Q: The target is the phosphohistidine phosphatase SixA from Actinomycetota.

Target sequence: MQLYLVRHAEATPGDPDELRPLSDEGREQARELGERLRADGVAPDVVLTSPLLRARETGEALARATGARYEADARLAPGATVETVKEAVSGRGERVVVVGHQPDCGRIAATLGGGEEPRFPAAGMVVLQL

Starting minibinder: NPNLDVVILTPQEQEAIQKIIDANPELLAKVLKSFKENGLEPSPEFKREFEENPDLTFLWLVFGSAAKRAIERTGAKGFELRLKGRTIEVELIQ

The predicted pose of the binder on its target:
């Protein structure tokens, strides 16, 4: 299966940190990524997100652009690992988008790819084989 | 009130919390009860439910962060949490 590992788009500053929504730029970043996925013909079976608002808003934009449904998954909260991602995506289809956080995304990508940790800007994405 | 710490929510933050509460009104009460009974260390039973319910997880993280901030600032031994309109209230217990 293909894992589309996404770092959430840019969030506003705020307190508590866990409640920070996407900024206006972050909403545009998420829309643009979703349109890129749609234009490339990527049809995810599901978009899974961290339960934090900024990840949910990112995933909603991706799901809307691609026609996929989205849902939050507690295993994708900050501190996610290769193991928790594998658990979350198990049985969820052939193409699964996961919206998570740094530094988790970089560490997961490095472990699965067997190489250097890729850069993960806001709304950055890496495609990995599981 | 020196024993009350508050977090004032933006309209966007309030809307996010309110959507979750409207969809399942008992989740907030469940989160607040967990903090009241167990502080920042939830019971094993709550942890299992937490892992199965991302909305419960979200609320727990939001309210827990408010409590942690208040405790770190003041050194209080305990706390009680409430949601009042657009305000998360942390009542500190010495």
């Amino acid at each position: 299966m293909q894992l589309y590992l996404v770092r959430h788009a840019e969030a506003t500053p705020g307190d508590p940190d866990e409640l920070r929504p996407l900024s206006d730029e972050g909403r545009e970043q998420a829309r643009e990524l979703g349109e890129r996925l749609r234009a490339d013909g990527v049809a995810p079976d599901v978009v899974l997100t961290s339960p934090l608002l900024r990840a949910r808003e990112t995933g909603e934009a991706l799901a809307r652009a691609t026609g996929a449904r989205y849902e939050a998954d507690a295993r994708l909260a900050p501190g996610a690992t290769v193991e928790t991602v594998k658990e979350a995506v198990s049985g969820r289809g052939e193409r699964v988008v996961v919206v998570g956080h740094q530094p988790d995304c970089g560490r997961i990508a490095a472990t699965l790819g067997g190489g250097e940790e890729p850069r993960f800007p806001a709304a950055g994405m890496v495609v990995l084989q599981l | 009130n020196p024993n009350l710490d508050v977090v004032i929510l933006t309209p966007q933050e309030q809307e996010a919390i309110q959507k979750i509460i409207d969809a399942n009104p008992e989740l907030l009460a469940k989160v607040l009860k967990s903090f009241k009974e167990n502080g920042l260390e939830p019971s094993p039973e709550f942890k299992r439910e937490f892992e199965e319910n991302p909305d419960l997880t979200f609320l727990w993280l939001v309210f827990g962060s408010a409590a942690k901030r208040a405790i770190e600032r003041t050194g209080a031994k305990g706390f009680e949490l409430r949601l009042k309109g657009r305000t998360i209230e942390v009542e500190l217990i010495q």

All structures and binding changes here are computed predictions, not experimental observations.

The first step is F58Q. The binder's F58, in helix 4, rests against the target's L19, P51, L52 and L53. How does glutamine fare?

A: It scores below the start, which remains the parent sequence. The model cannot place this variant reliably, but a polar amide probably suits that nonpolar patch poorly.

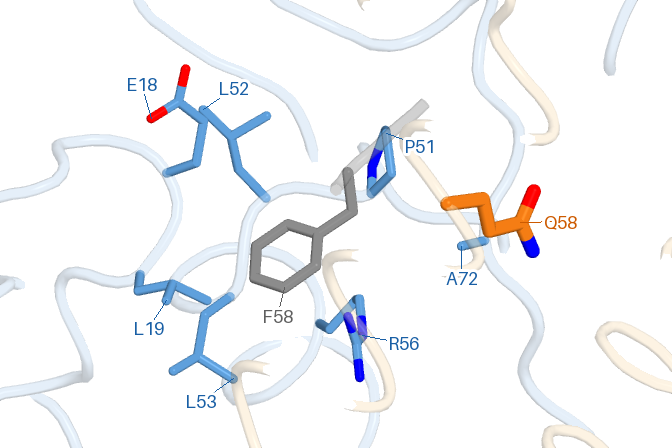
F58Q, with the old side chain in gray, the new one in orange, and target residues including L19, P51, L52 and L53 in blue. Dashes in these pictures mark polar contacts in a single prediction; the text counts only contacts that most of the models share.

Q: What about E13Q, in helix 1, where the glutamate touches the target's L19?

A: The modelled interaction gets stronger, and E13Q joins the parent sequence. Glutamine keeps that contact and hydrogen-bonds to the target backbone at D15 and L19. Its amide can donate hydrogen bonds, which a charged carboxylate cannot, and that likely explains the gain. Other contacts shift too: the binder's L9 reaches the target's P16 and L19, while F58 loses the target's L53.

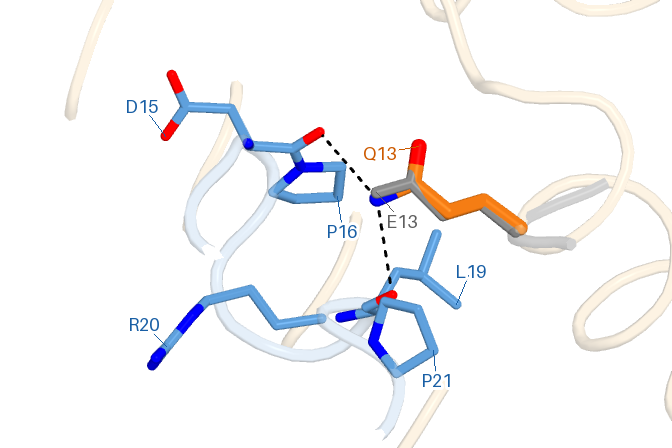
E13Q beside the target's D15, P16 and L19.

Q: In helix 4, P54 lies against the target's A72, D73 and A74. What does P54L do?

A: It is predicted to be very harmful and is dropped. No dependable bound structure emerges; leucine may be too large for a position so close to the target.

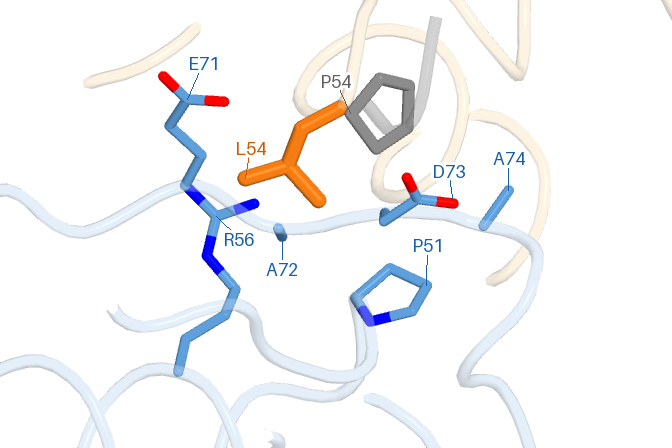
P54L with the target's P51, R56, A72, D73 and A74.

Q: And P54A, replacing the same proline against the same three residues?

A: That is far superior by the score and is carried forward. Alanine keeps those contacts, and the binder's Q12 gains a hydrogen bond to the target's E57, although L9 and V62 lose some packing. A methyl group plausibly fits the tight space while freeing the backbone from proline's constraints.

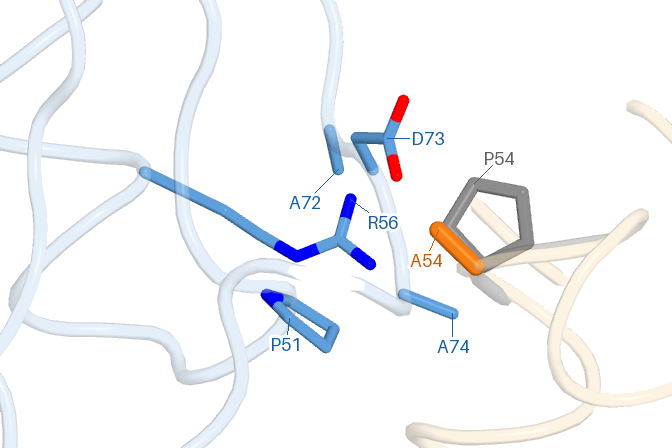
P54A with the target's A72, D73 and A74.

Q: The binder's Q13 now touches the target's L19 and hydrogen-bonds to its backbone. What happens with Q13M?

A: The variant is much less likely to bind, by the model, so Q13 stays. Its placement is uncertain, but methionine offers similar reach without the amide, suggesting that nonpolar contact alone is not enough here.

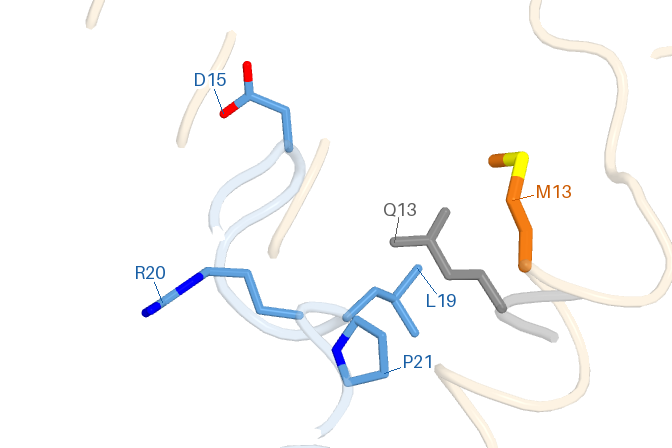
Q13M laid onto the parent's pose, near the target's D15, L19 and R20.

Q: How about Q13D, at that same contact with the target's L19?

A: It scores far below the parent sequence and is set aside, with no trustworthy pose. Aspartate is shorter and cannot donate to backbone carbonyls, and its charge may be unwelcome near the target's acidic D15.

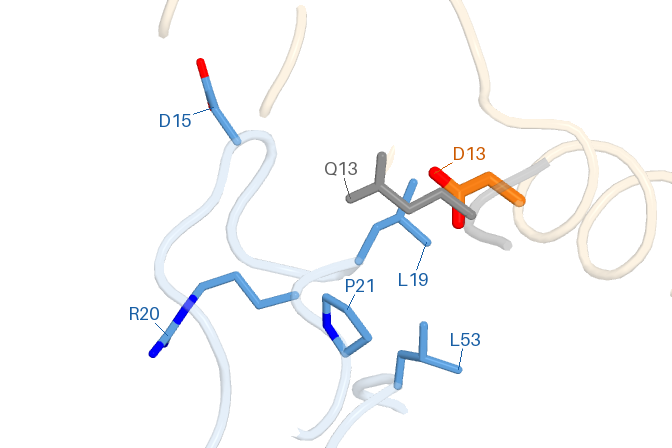
Q13D with the target's D15, L19 and R20.

Q: Back in helix 4, F58 contacts the target's E18, L19, P51 and L52. What comes of F58L?

A: It is predicted to be helpful and enters the parent sequence. Leucine holds all of those but L52. Elsewhere, the binder's Q13 regains its bond to the D15 backbone, L9 meets the target's P16, and A54 meets its P51. A smaller hydrophobic side chain may let the surrounding interface settle more closely.

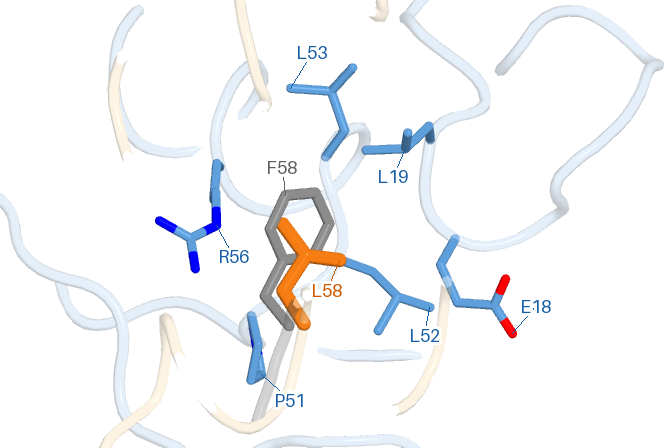
F58L among the target's E18, L19, P51 and L52.

Q: That leucine sits against the target's E18, L19 and P51. What does L58R give?

A: The modelled interaction gets much weaker, and L58 is retained. There is no reliable structure to inspect. Although E18 offers an opposite charge, burying arginine beside L19 and P51 probably costs more than any pairing returns.

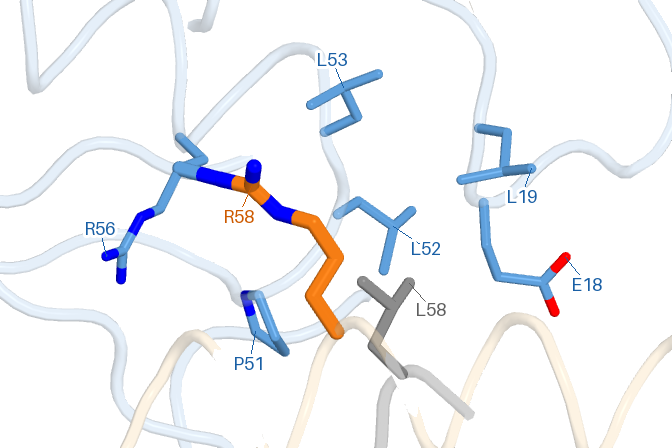
L58R among the target's E18, L19 and P51.

Q: The next step is Q13R. The glutamine bonds to the target backbone at D15 and L19 and also leans on L19. How does arginine compare?

A: It is far inferior by the score and is not kept. The model finds no convincing arrangement. Arginine can donate hydrogen bonds, so the position seems to depend on glutamine's size and geometry as well.

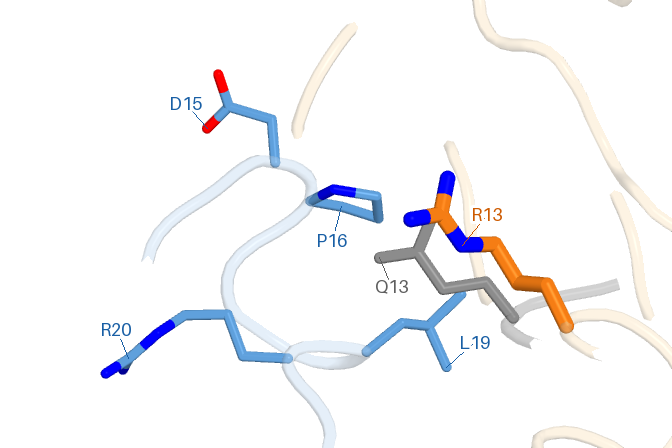
Q13R laid onto the parent's pose, with the target's D15, P16 and L19.

Q: In helix 1, A16 touches the target's L53. What about A16V?

A: It is predicted to be harmless but brings no clear gain, so alanine stays. Valine still meets L53, and the binder's V62 picks up the target's P16. There appears to be room for either small nonpolar residue.

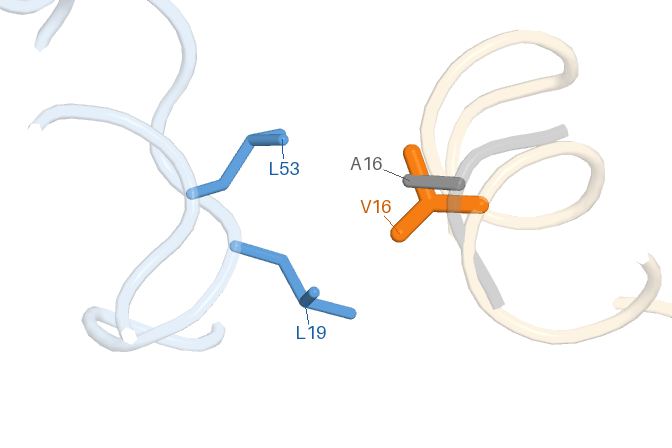
A16V with the target's L19 and L53.

Q: E51, in helix 3, only grazes the target's A74 and R75. What is the effect of E51V?

A: It scores about level with the parent sequence, which is unchanged. Valine just brushes A74, suggesting that the glutamate's charge contributes little at this edge.

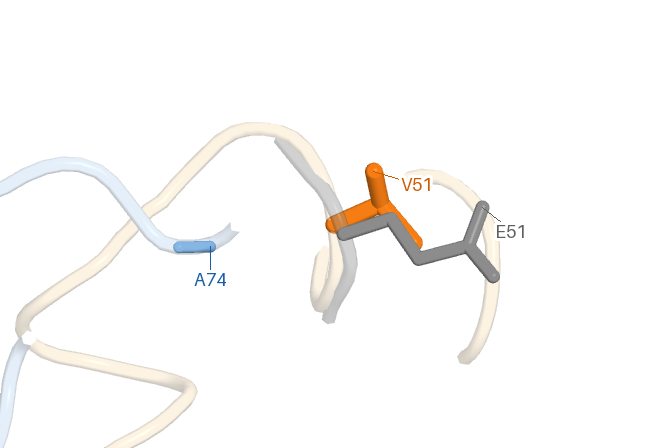
E51V near the target's A74.

Q: And Q12E, in helix 1, where the glutamine lies against the target's P21?

A: The variant is about as likely to bind, by the model, and Q12 remains. Glutamate keeps the P21 contact and forms a salt bridge with the target's R27, but also sits near its E57. Attraction and repulsion may roughly cancel.

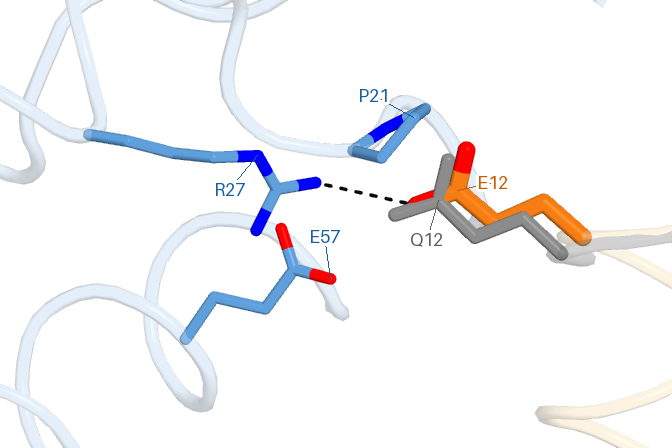
Q12E with the target's P21, R27 and E57.

Q: What does Q13K do, in place of the glutamine bonded to the target backbone at D15 and L19?

A: It is predicted to be very harmful and is discarded. Its binding geometry is unresolved. Lysine's longer chain and charged tip presumably cannot reproduce the bonds of a flat, neutral amide.

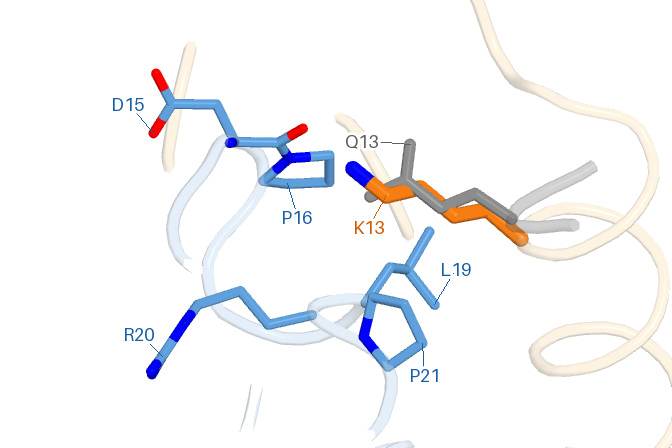
Q13K laid onto the parent's pose, beside the target's D15, L19 and R20.

Q: The binder's A54 nestles against the target's P51, A72 and D73, and its backbone hydrogen-bonds to R56. How does A54M fare?

A: It scores far below the parent sequence, so A54 stays. Methionine keeps the backbone bond but now lies against the target's R56, Y70 and A72. The binder's L58 loses the target's P51, while L61 trades E18 for P51. The extra bulk seems to displace helix 4, consistent with the result for leucine here.

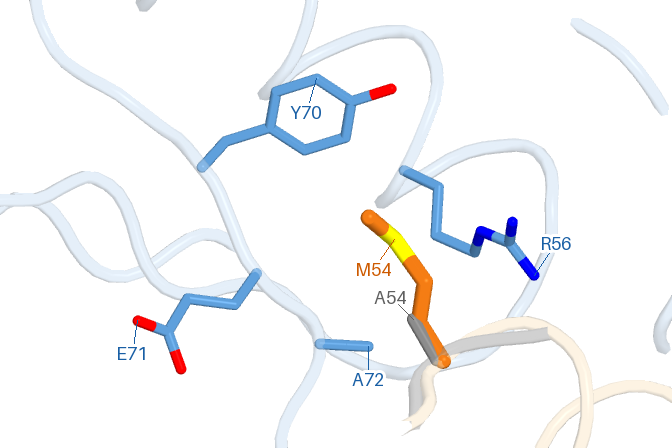
A54M, with the old binder laid onto the new pose, near the target's R56, Y70 and A72.

Q: Further along helix 4, S65 hydrogen-bonds to the target's E18. What about S65N?

A: The modelled interaction is essentially unchanged, and serine is kept. Asparagine makes a hydrogen bond to E18 too, and both it and the binder's V62 add packing there. Either small polar donor apparently serves.

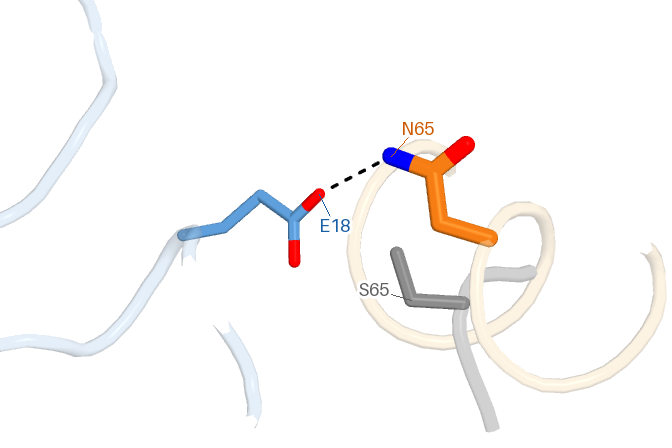
S65N beside the target's E18.

Q: F50, in helix 3, makes only glancing contact with the target's A74. What happens with F50L?

A: It scores above the parent sequence and is carried forward. Leucine is similarly peripheral, so the contacts do not explain the gain.

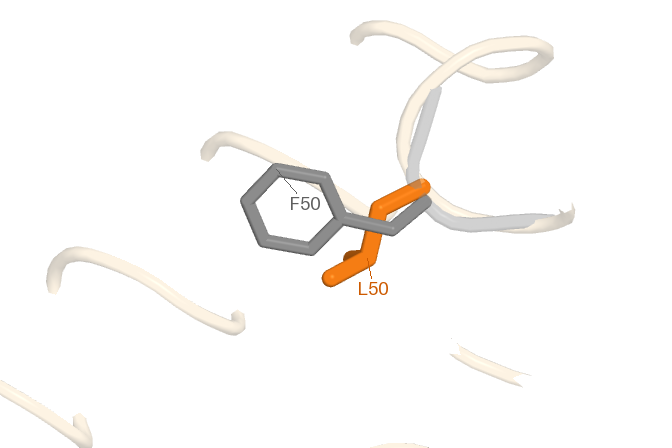
F50L, with no target residue close enough to be drawn.

Q: Its neighbor E51 skims the target's A74 and R75. How does E51L compare?

A: It is neither superior nor inferior by the score, so E51 stays. Leucine skims the same pair, and the binder's T57 gains contact with A74. As with valine, the choice of side chain seems to matter little here.

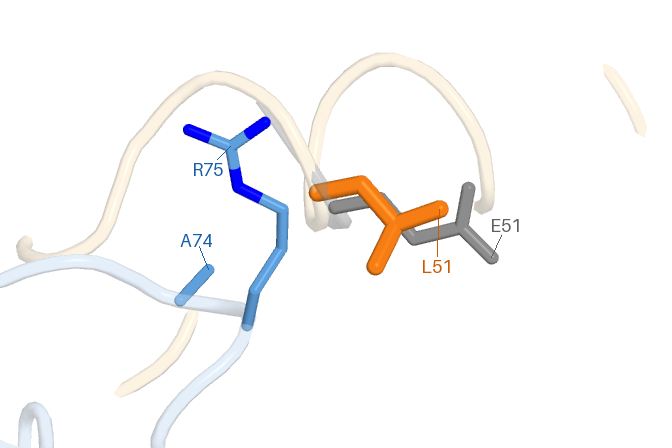
E51L near the target's A74 and R75.

Q: Which design is best overall?

A: The one carrying E13Q+F50L+P54A+F58L, which scores far above the start and has a confidently predicted interface.

Its sequence is: NPNLDVVILTPQQQEAIQKIIDANPELLAKVLKSFKENGLEPSPEFKRELEENADLTLLWLVFGSAAKRAIERTGAKGFELRLKGRTIEVELIQ

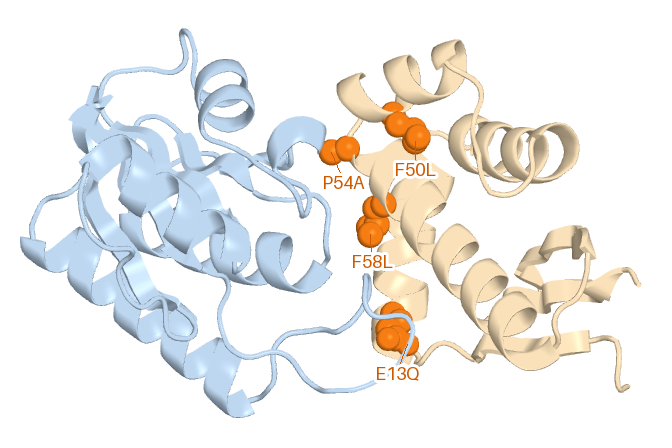
The whole final complex, with the target in pale blue, the binder in pale orange, and the side chains changed by E13Q+F50L+P54A+F58L as orange spheres.

Q: So what does this target want from a binder?

A: The predictions favor helices 1 and 4 meeting the target's loop from D15 to P21 and the surface around its P51 and A72. Three binder positions are especially selective. Position 13 favors glutamine, whose amide bonds to the loop backbone; acidic, basic and methionine side chains all score lower. Position 54 favors alanine over proline, and both over bulky leucine or methionine. Position 58 favors a hydrophobic residue against the target's L19 and P51, leucine more than phenylalanine.

Around these, the binder's I17 and V62 give nonpolar cover to the target's L19, and A16 meets its L53. The modelled polar links run from the binder's D55, R69 and S65 to the target's R56, D15 and E18 respectively, though no edit tests the two salt bridges. Positions 12, 16, 51 and 65 tolerate the alternatives tried, and leucine is preferred to phenylalanine at 50 for no evident reason. The predictions argue most against giving up the amide at 13, adding bulk at 54, or putting a polar or charged side chain at 58.